Interviewer: The target is an addiction module antitoxin from Bradyrhizobium sp. CCGE-LA001, possibly just one domain of it.

Target sequence: MIKIEYEPDELMVRYLEAVIYLRPDSSFADLHAVANNAHEAAGPVVDEDITLEKVVNWATEARRRIAWRNRTR

Starting antibody Fv, numbered sequentially along each chain: VH: QVQLVQSGAEVKKPGASVKVSCKASGYDLTGDIIHWVRQAPGQRLEWMGWIFFGFGVAKYSQKFQGRVTITRDTSASTAYMELSSLRSEDTAVYYCAGTSPGSDSFPILDYWGQGTLVTVSS VL: DIQMTQSPSTLSASVGDRVTITCRASQSINDDLAWYQQKPGKAPKLLIYDADILESGVPSRFSGSGSGTEFTLTISSLQPDDFATYYCQQYYSTPWTFGQGTKVEIK

Predicted starting complex, target first:
């Protein structure tokens, strides 16, 4: 079994990348709700409350990855 | 290399439900997404939805919203697609597909299961 | 929904021929287009993604080009293994949609 262990922040970044790809116009408030729903669905992904500051950091990194992959966009 | 192995062919009557499994042999899919795509005989491929494996959160094509449920079992590295209220036009080969684990190429389907034929006949 | 239209629907060719398949999107999809090869009874196989990037392990005789609404898949010298049906797919907006396919047959 090949296993890739992800830190909780990285797992959230990967998830939000997919969400943002599907809906590029998502606001940070929308993504905050999305992150909270994922947190509830899977059990605590991080040990703490999902703050808007965390969501901004995760979503910013997700958008950077999308932009890097598609530099002509 | 990721191999996606699907459950066997099924024959169903109209109004029934079907649940197809998709096992990722040799890989943990925690950070990855599995898609479901179907193909009716002689027809084009049709995207149905996806699941983010780590959170078990699924998104569906509007066409299938309300009839499809995509789930997973993390300990078995297996995704499931259940389609309810089957009609004859749901007769198709159902595929699971995804990107390489750990890759950030989310929308690109480079690994496919072998397909599961679901036949709906009265 | 974004409609993907391929041409031709069927193409007869001989080993060694240059084959060109076109795919047209009903609106701009930038470069968010993939090409797949499918043989009877088998799952699709990814050939090209982002319009012109060759997937690892795909022979260099395959190439893609285009952006916006018009895209092409080219096989520079058709081989026996290349007789199959080819599909384009957009992943610019949901629902992701596929072309109707182009069947490449032996002449």
């Amino acid at each position: 079994m090949i296993k890739i262990e992800y830190e909780p922040d990285e797992l959230m970044v990967r998830y939000l990348e997919a969400v943002i790809y599907l809906r590029p116009d998502s606001s940070f408030a929308d993504l905050h709700a999305v992150a909270n729903n994922a947190h509830e669905a899977a059990g605590p992904v991080v040990d703490e409350d999902i703050t808007l500051e965390k969501v901004v950091n995760w979503a910013t990194e997700a958008r950077r990855r999308i932009a890097w992959r598609n530099r002509t966009r | 290399q990721v191999q996606l192995v699907q459950s066997g062919a099924e024959v169903k009557k109209p109004g029934a439900s079907v649940k197809v499994s998709c096992k990722a042999s040799g890989y943990d899919l925690t950070g990855d997404i599995i898609h479901w795509v179907r193909q009716a005989p002689g027809q084009r491929l049709e995207w149905m939805g996806w699941i983010f494996f780590g959170f078990g959160v699924a998104k569906y094509s509007q066409k299938f919203q309300g009839r499809v449920t995509i789930t997973r079992d993390t300990s078995a590295s297996t995704a499931y697609m259940e389609l309810s209220s089957l009609r004859s036009e749901d007769t198709a080969v159902y595929y699971c597909a995804g990107t390489s684990p750990g890759s950030d190429s989310f929308p690109i389907l480079d690994y496919w299961g072998q397909g599961t034929l679901v036949t709906v006949s009265s | 929904d974004i409609q993907m239209t391929q041409s031709p629907s069927t193409l007869s060719a001989s080993v060694g021929d240059r084959v060109t398949i076109t795919c047209r999107a009903s609106q701009s999809i930038n470069d968010d287009l993939a090409w797949y090869q499918q043989k009877p009874g088998k799952a699709p196989k990814l050939l090209i993604y982002d319009a012109d990037i060759l997937e690892s392990g795909v022979p260099s005789r395959f190439s893609g080009s285009g952006s916006g609404t018009e895209f092409t898949l080219t096989i520079s010298s058709l081989q026996p293994d290349d007789f199959a049906t080819y599909y384009c797919q957009q992943y610019y907006s949901t629902p992701w949609t596929f072309g109707q396919g182009t069947k490449v047959e032996i002449k």

Designer: All structures and binding outcomes here are computed, not measured.

Interviewer: Using H: and L: for the antibody's heavy and light chains, and no prefix for the target, the first trial is H:D28K. The aspartate lies against K3 and shares a backbone hydrogen bond with I2. What does reversing its charge do?

Designer: Predicted binding is essentially unchanged, so the starting design remains the parent. Lysine keeps the bond and adds contact with M1, but puts like charges together at K3. A backbone bond probably cares little about side-chain charge.

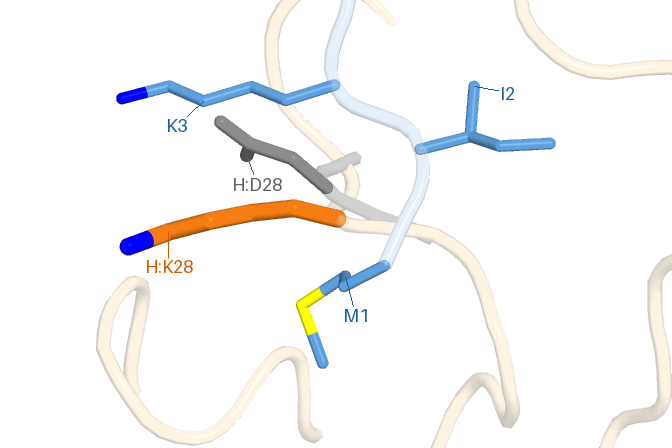
H:D28K beside M1, I2 and K3, with the old side chain gray, the new one orange and target residues blue. Only one of the repeated predictions is pictured each time, with dashes for its possible hydrogen bonds; a bond that most other predictions lack is treated as absent in the text.

Interviewer: What about H:G26F, H:Y27V, H:F52W and H:G102Y? The first two positions hold I2, H:F52 rests on L11, R14 and Y15, and the H:G102 backbone bonds to R14.

Designer: The variant is far less likely to bind, by the model, and has no reliable pose. Crowding by larger rings is plausible, but no single substitution can be blamed.

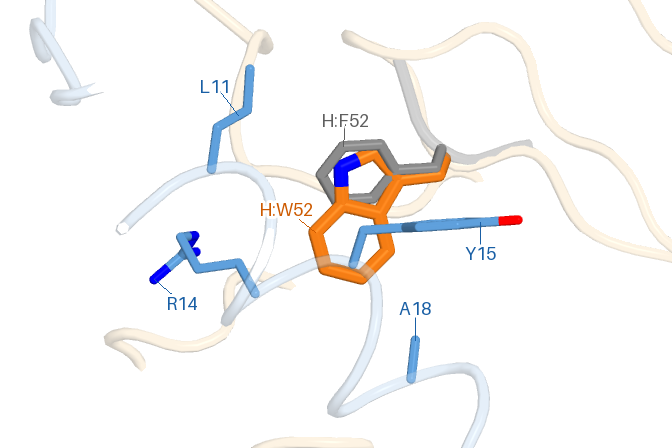
H:F52W overlaid on the parent's pose, with L11, R14, Y15 and A18.

Interviewer: Next come H:S103D and H:F106P. The serine's backbone bonds to R14, and the phenylalanine covers A18, Y21 and L22.

Designer: The calculation sees about a tie, and the parent stays. Proline meets Y21 and R69, while aspartate grazes R65. H:D32 loses its salt bridge to R14, but H:D104 escapes the like charge of E17, so gains may offset losses.

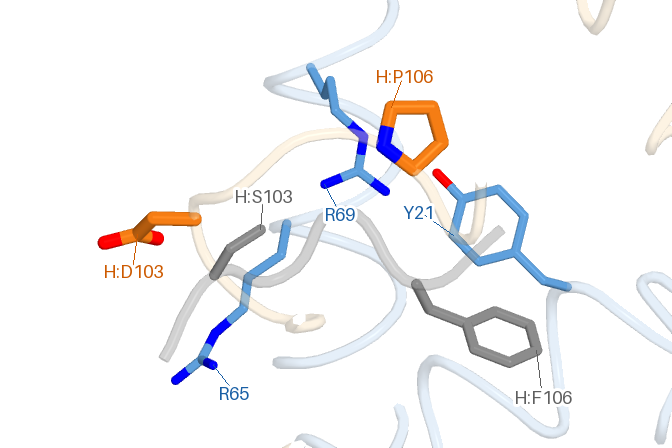
H:F106P and H:S103D with Y21, R65 and R69, the old binder overlaid on the new pose.

Interviewer: And H:G31S, H:F52Y, H:G102P and H:P107L? Both glycines bond to R14 through their backbones, H:F52 sits on L11, R14 and Y15, and H:P107 touches Y21.

Designer: That set is predicted to bind more weakly. Its placement is too uncertain to read contacts, though replacing glycines could distort the loops around R14.

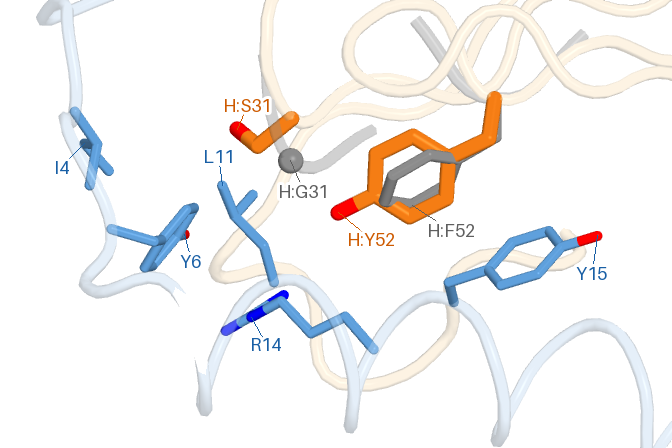
H:F52Y and H:G31S near I4, Y6, L11, R14 and Y15.

Interviewer: H:G26D and H:I33W replace a glycine bonded to I2 and an isoleucine that hardly reaches A18. How do they fare?

Designer: The modelled interaction gets stronger, and this becomes the parent. Tryptophan lies on Y15 and A18, while aspartate trades the I2 bond for contact with M1. The broad ring probably covers nonpolar helix surface better, although this trial doesn't separate the two.

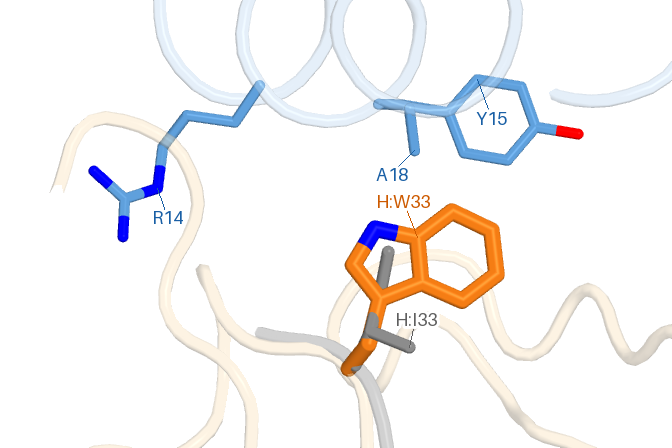
H:I33W with R14, Y15 and A18.

Interviewer: Now H:T30D, H:W33D, H:V57A and H:P101L. Threonine touches Y6 and L11, tryptophan Y15 and A18, valine Y15 and A38, and proline R14.

Designer: They are strongly disfavored by the calculation, with no dependable pose. Stripping hydrophobic cover from Y15 and introducing charges nearby is a reasonable guess at the cause.

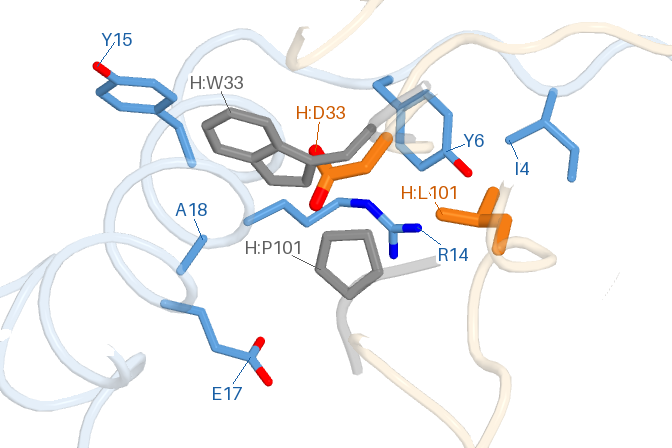
H:W33D and H:P101L overlaid on the parent's pose, with I4, Y6, R14, Y15, E17 and A18.

Interviewer: What happens with H:P107D alone, where proline rests against Y21?

Designer: It is less likely to bind, by the model. Aspartate forms a salt bridge with R69 but gives up Y21. The charge pair apparently cannot repay the lost packing and loop rigidity.

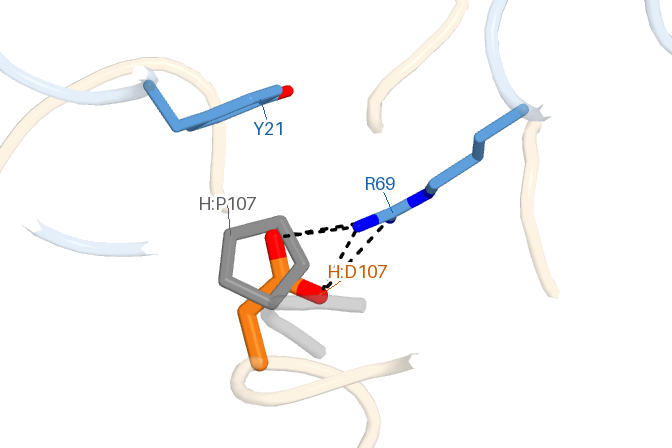
H:P107D with Y21 and R69.

Interviewer: H:W33P and L:W96L replace tryptophans, the first on Y15 and A18, the second on L22.

Designer: Predicted binding is much weaker. Proline makes no lasting contact, and leucine only brushes L22. Large rings seem needed to reach this helix, though either loss could dominate.

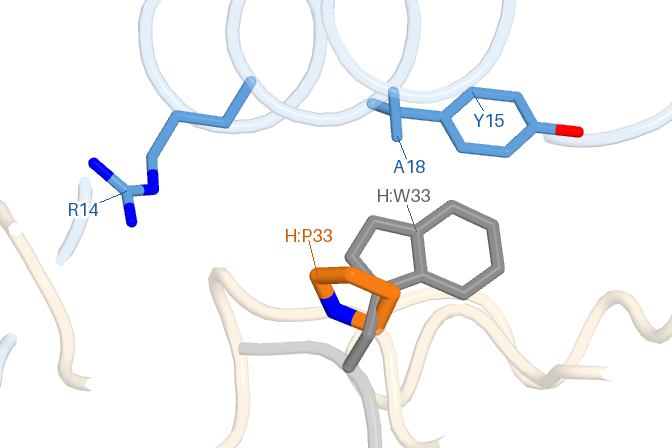
H:W33P with R14, Y15 and A18.

Interviewer: Then H:D26G, H:D28K, H:G54A and H:V57L. The aspartates touch M1 and, faintly, I4 and Y6, respectively. The glycine has no stable partner, and valine meets Y15 and A38.

Designer: This combination is predicted to bind more tightly and becomes the parent. H:G26 and H:K28 both make backbone bonds with I2, alanine reaches L11, and leucine extends to A41. Restored backbone pairing and fuller nonpolar packing may both help. H:W33 stays while H:D26 goes, so that aspartate is evidently dispensable.

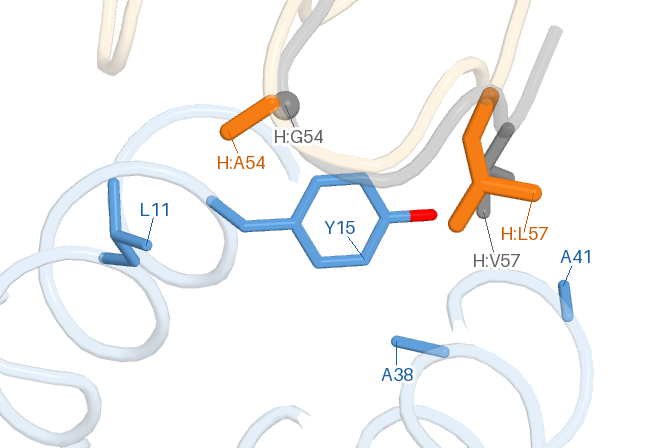
H:V57L and H:G54A with L11, Y15, A38 and A41.

Interviewer: How about H:F52Y, H:L57Y, H:S103E and L:Y91W? Phenylalanine contacts L11, R14 and Y15, and leucine Y15, A38 and A41. The serine and tyrosine make backbone bonds with R14 and Y21, respectively.

Designer: The modelled interaction gets much weaker. The new tyrosines bond to the backbones of L11, N37 and A38, glutamate keeps the R14 bond, and tryptophan lies against Y21 and R69. The contacts don't explain the drop, though burying hydroxyls can be costly.

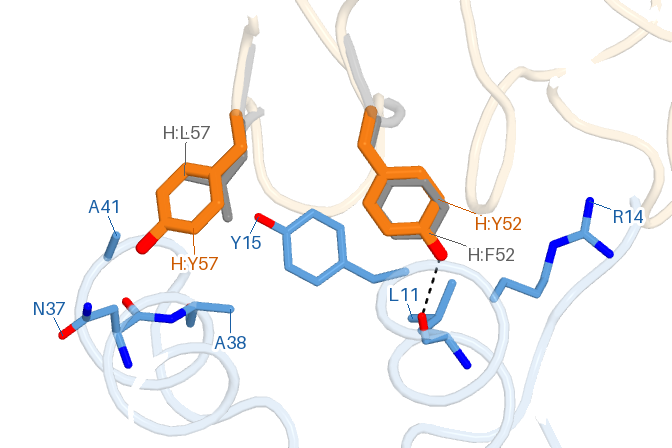
H:L57Y and H:F52Y with L11, R14, Y15, N37, A38 and A41.

Interviewer: And H:L57M by itself, at that Y15, A38 and A41 patch?

Designer: The prediction hardly moves, so leucine stays. Methionine touches the same residues, suggesting either medium-sized hydrophobic side chain fits.

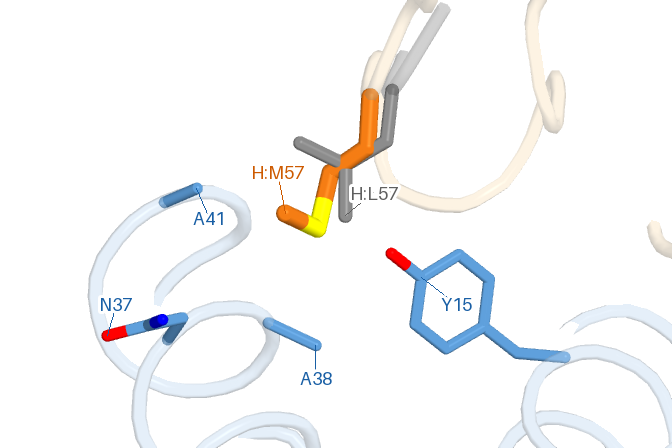
H:L57M with Y15, N37, A38 and A41.

Interviewer: H:F106R replaces the ring lying on A18 and Y21. What follows?

Designer: It is disfavored by the calculation. Arginine leaves both and settles beside the positive R69. Since proline was tolerated here alongside H:S103D, repulsion and losing Y21 seem likelier causes than losing the ring itself.

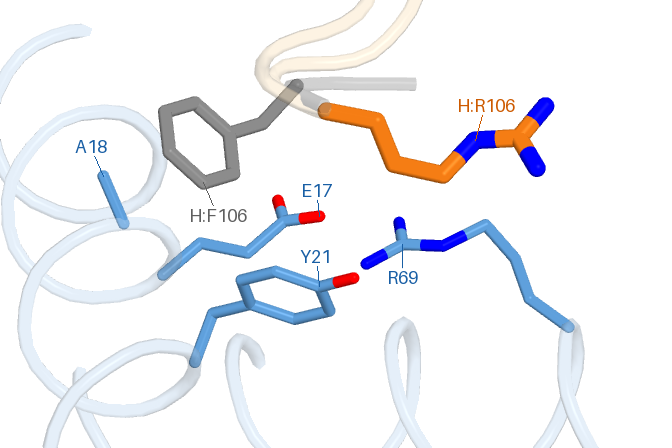
H:F106R with E17, A18, Y21 and R69.

Interviewer: What of H:F52P, changing only the residue on L11, R14 and Y15?

Designer: It is far less likely to bind, by the model, and finds no convincing pose. Proline removes the aromatic surface and may bend the loop too.

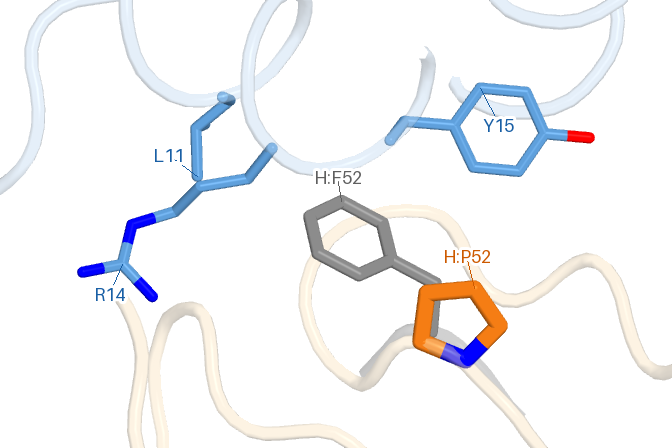
H:F52P overlaid on the parent's pose, with L11, R14 and Y15.

Interviewer: Consider H:L57T, H:G102L, H:F106L and L:D52Y. Leucine covers Y15, A38 and A41, glycine bonds to R14, phenylalanine covers A18 and Y21, and aspartate skims R73.

Designer: Together they are predicted to bind much more weakly. Threonine hydrogen-bonds to Y15 but loses A41, H:L106 shifts to E17, and H:L102 and L:Y52 have no consistent partners. H:S103 also releases R14, so a displaced heavy-chain loop may contribute.

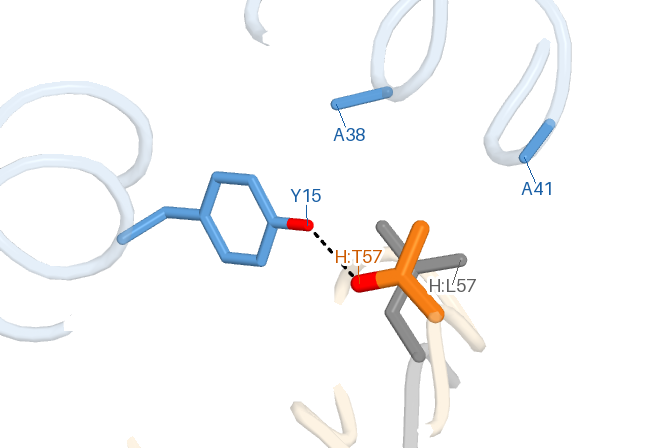
H:L57T with Y15, A38 and A41.

Interviewer: Next are H:L57F, H:P101N, H:S103D and L:Y92R. Leucine occupies the same patch, serine bonds to R14, and proline and tyrosine just graze I4 and Y21, respectively.

Designer: The modelled interaction gets weaker. Phenylalanine keeps leucine's partners, asparagine bonds to Y6 and R14, and arginine still only grazes Y21. Backbone bonds vanish between position H:103 and R14 and between H:K28 and I2, perhaps outweighing the additions.

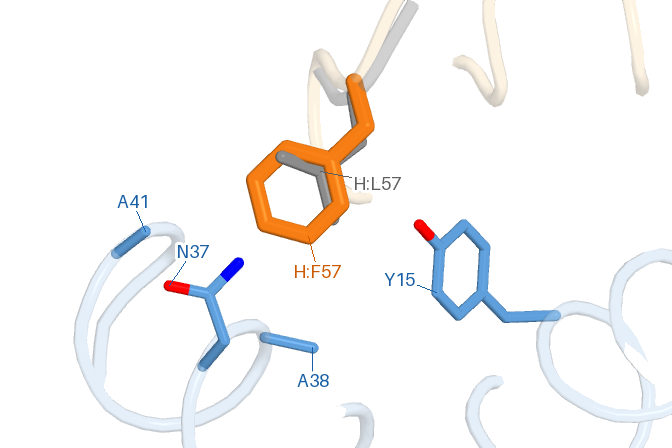
H:L57F with Y15, N37, A38 and A41.

Interviewer: And H:Y27M, H:T30F, H:G31E and L:D52E? Tyrosine touches I2, threonine I4 and Y6, glycine bonds to R14, and aspartate skims R73.

Designer: Predicted binding stays about level, and the parent is retained. H:E31 packs along I4, E5, Y6 and L11, bonding to the E5 and Y6 backbones. Meanwhile H:F30 loses steady contact and the I2 backbone bonds disappear. One grip seems to replace another.

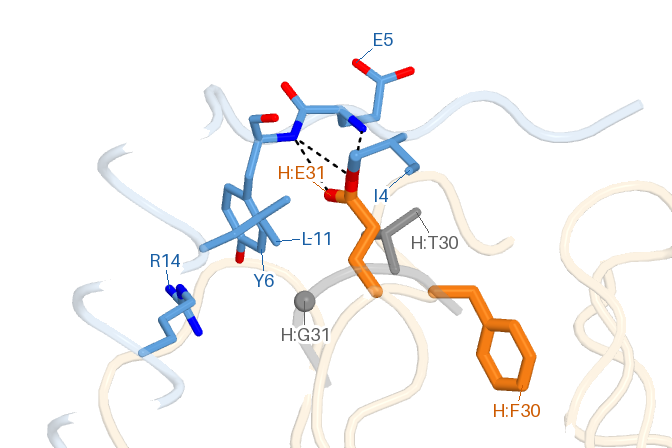
H:G31E and H:T30F with I4, E5, Y6, L11 and R14.

Interviewer: What does L:Y91M do, where tyrosine makes a backbone bond with Y21?

Designer: It is favored by the calculation and carried forward. Methionine keeps that bond. Elsewhere, H:D32 regains its R14 salt bridge, the H:F106 backbone bonds to R69, and L:W96 packs against L22. A slimmer, flexible side chain may let its neighbors settle, though the link is indirect.

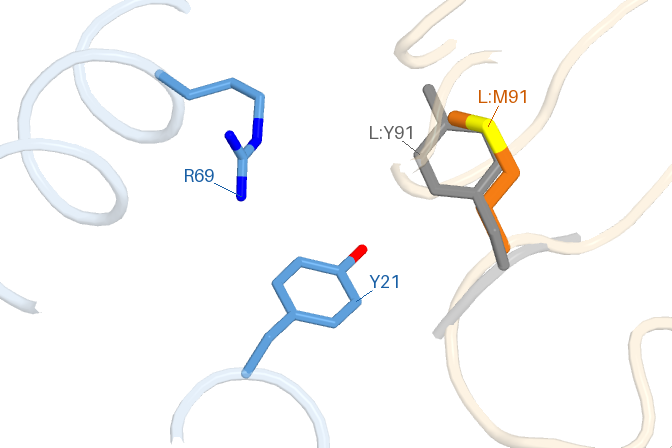
L:Y91M with Y21 and R69.

Interviewer: Which design is best overall?

Designer: That one, carrying H:D28K, H:I33W, H:G54A, H:V57L and L:Y91M. It is predicted to bind far more tightly than the start, with a confidently modelled interface.

Final sequence: VH: QVQLVQSGAEVKKPGASVKVSCKASGYKLTGDWIHWVRQAPGQRLEWMGWIFFAFGLAKYSQKFQGRVTITRDTSASTAYMELSSLRSEDTAVYYCAGTSPGSDSFPILDYWGQGTLVTVSS VL: DIQMTQSPSTLSASVGDRVTITCRASQSINDDLAWYQQKPGKAPKLLIYDADILESGVPSRFSGSGSGTEFTLTISSLQPDDFATYYCQQMYSTPWTFGQGTKVEIK

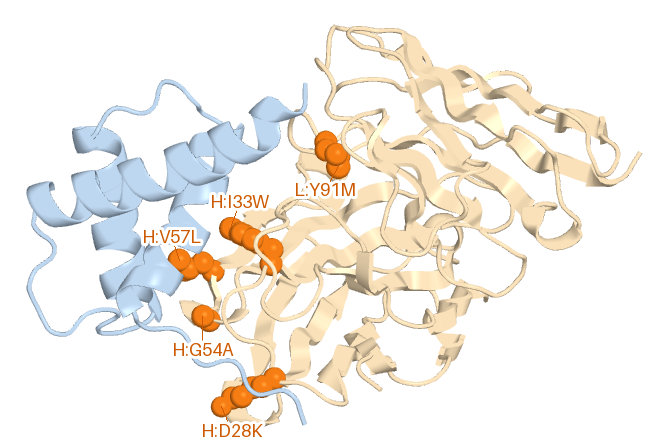
The final complex, with the target pale blue, the binder pale orange and side chains that differ from the start as orange spheres.

Interviewer: So what does this target want from a binder?

Designer: The predictions favor hydrophobic cover along the helix from L11 to L22. That means aromatics at H:33, H:52 and H:55 around Y15, alanine at H:54 beside L11, and leucine or methionine at H:57 toward A38. H:F106 and H:P107 cover Y21, H:W50 and L:W96 cover L22, and methionine is preferred to tyrosine at L:91.

Around that core, the best design pairs its backbone with I2 and offers acidic residues to arginines: H:D32 to R14, H:D104 to R65 and L:D32 to R73.

The predictions argue against proline at H:52, arginine at H:106 beside R69, and trading Y21 packing for a salt bridge. Shrinking H:W33 or replacing H:G102 also looks risky, though those changes appear only in combinations. Extra hydrogen bonds do not by themselves promise tighter predicted binding.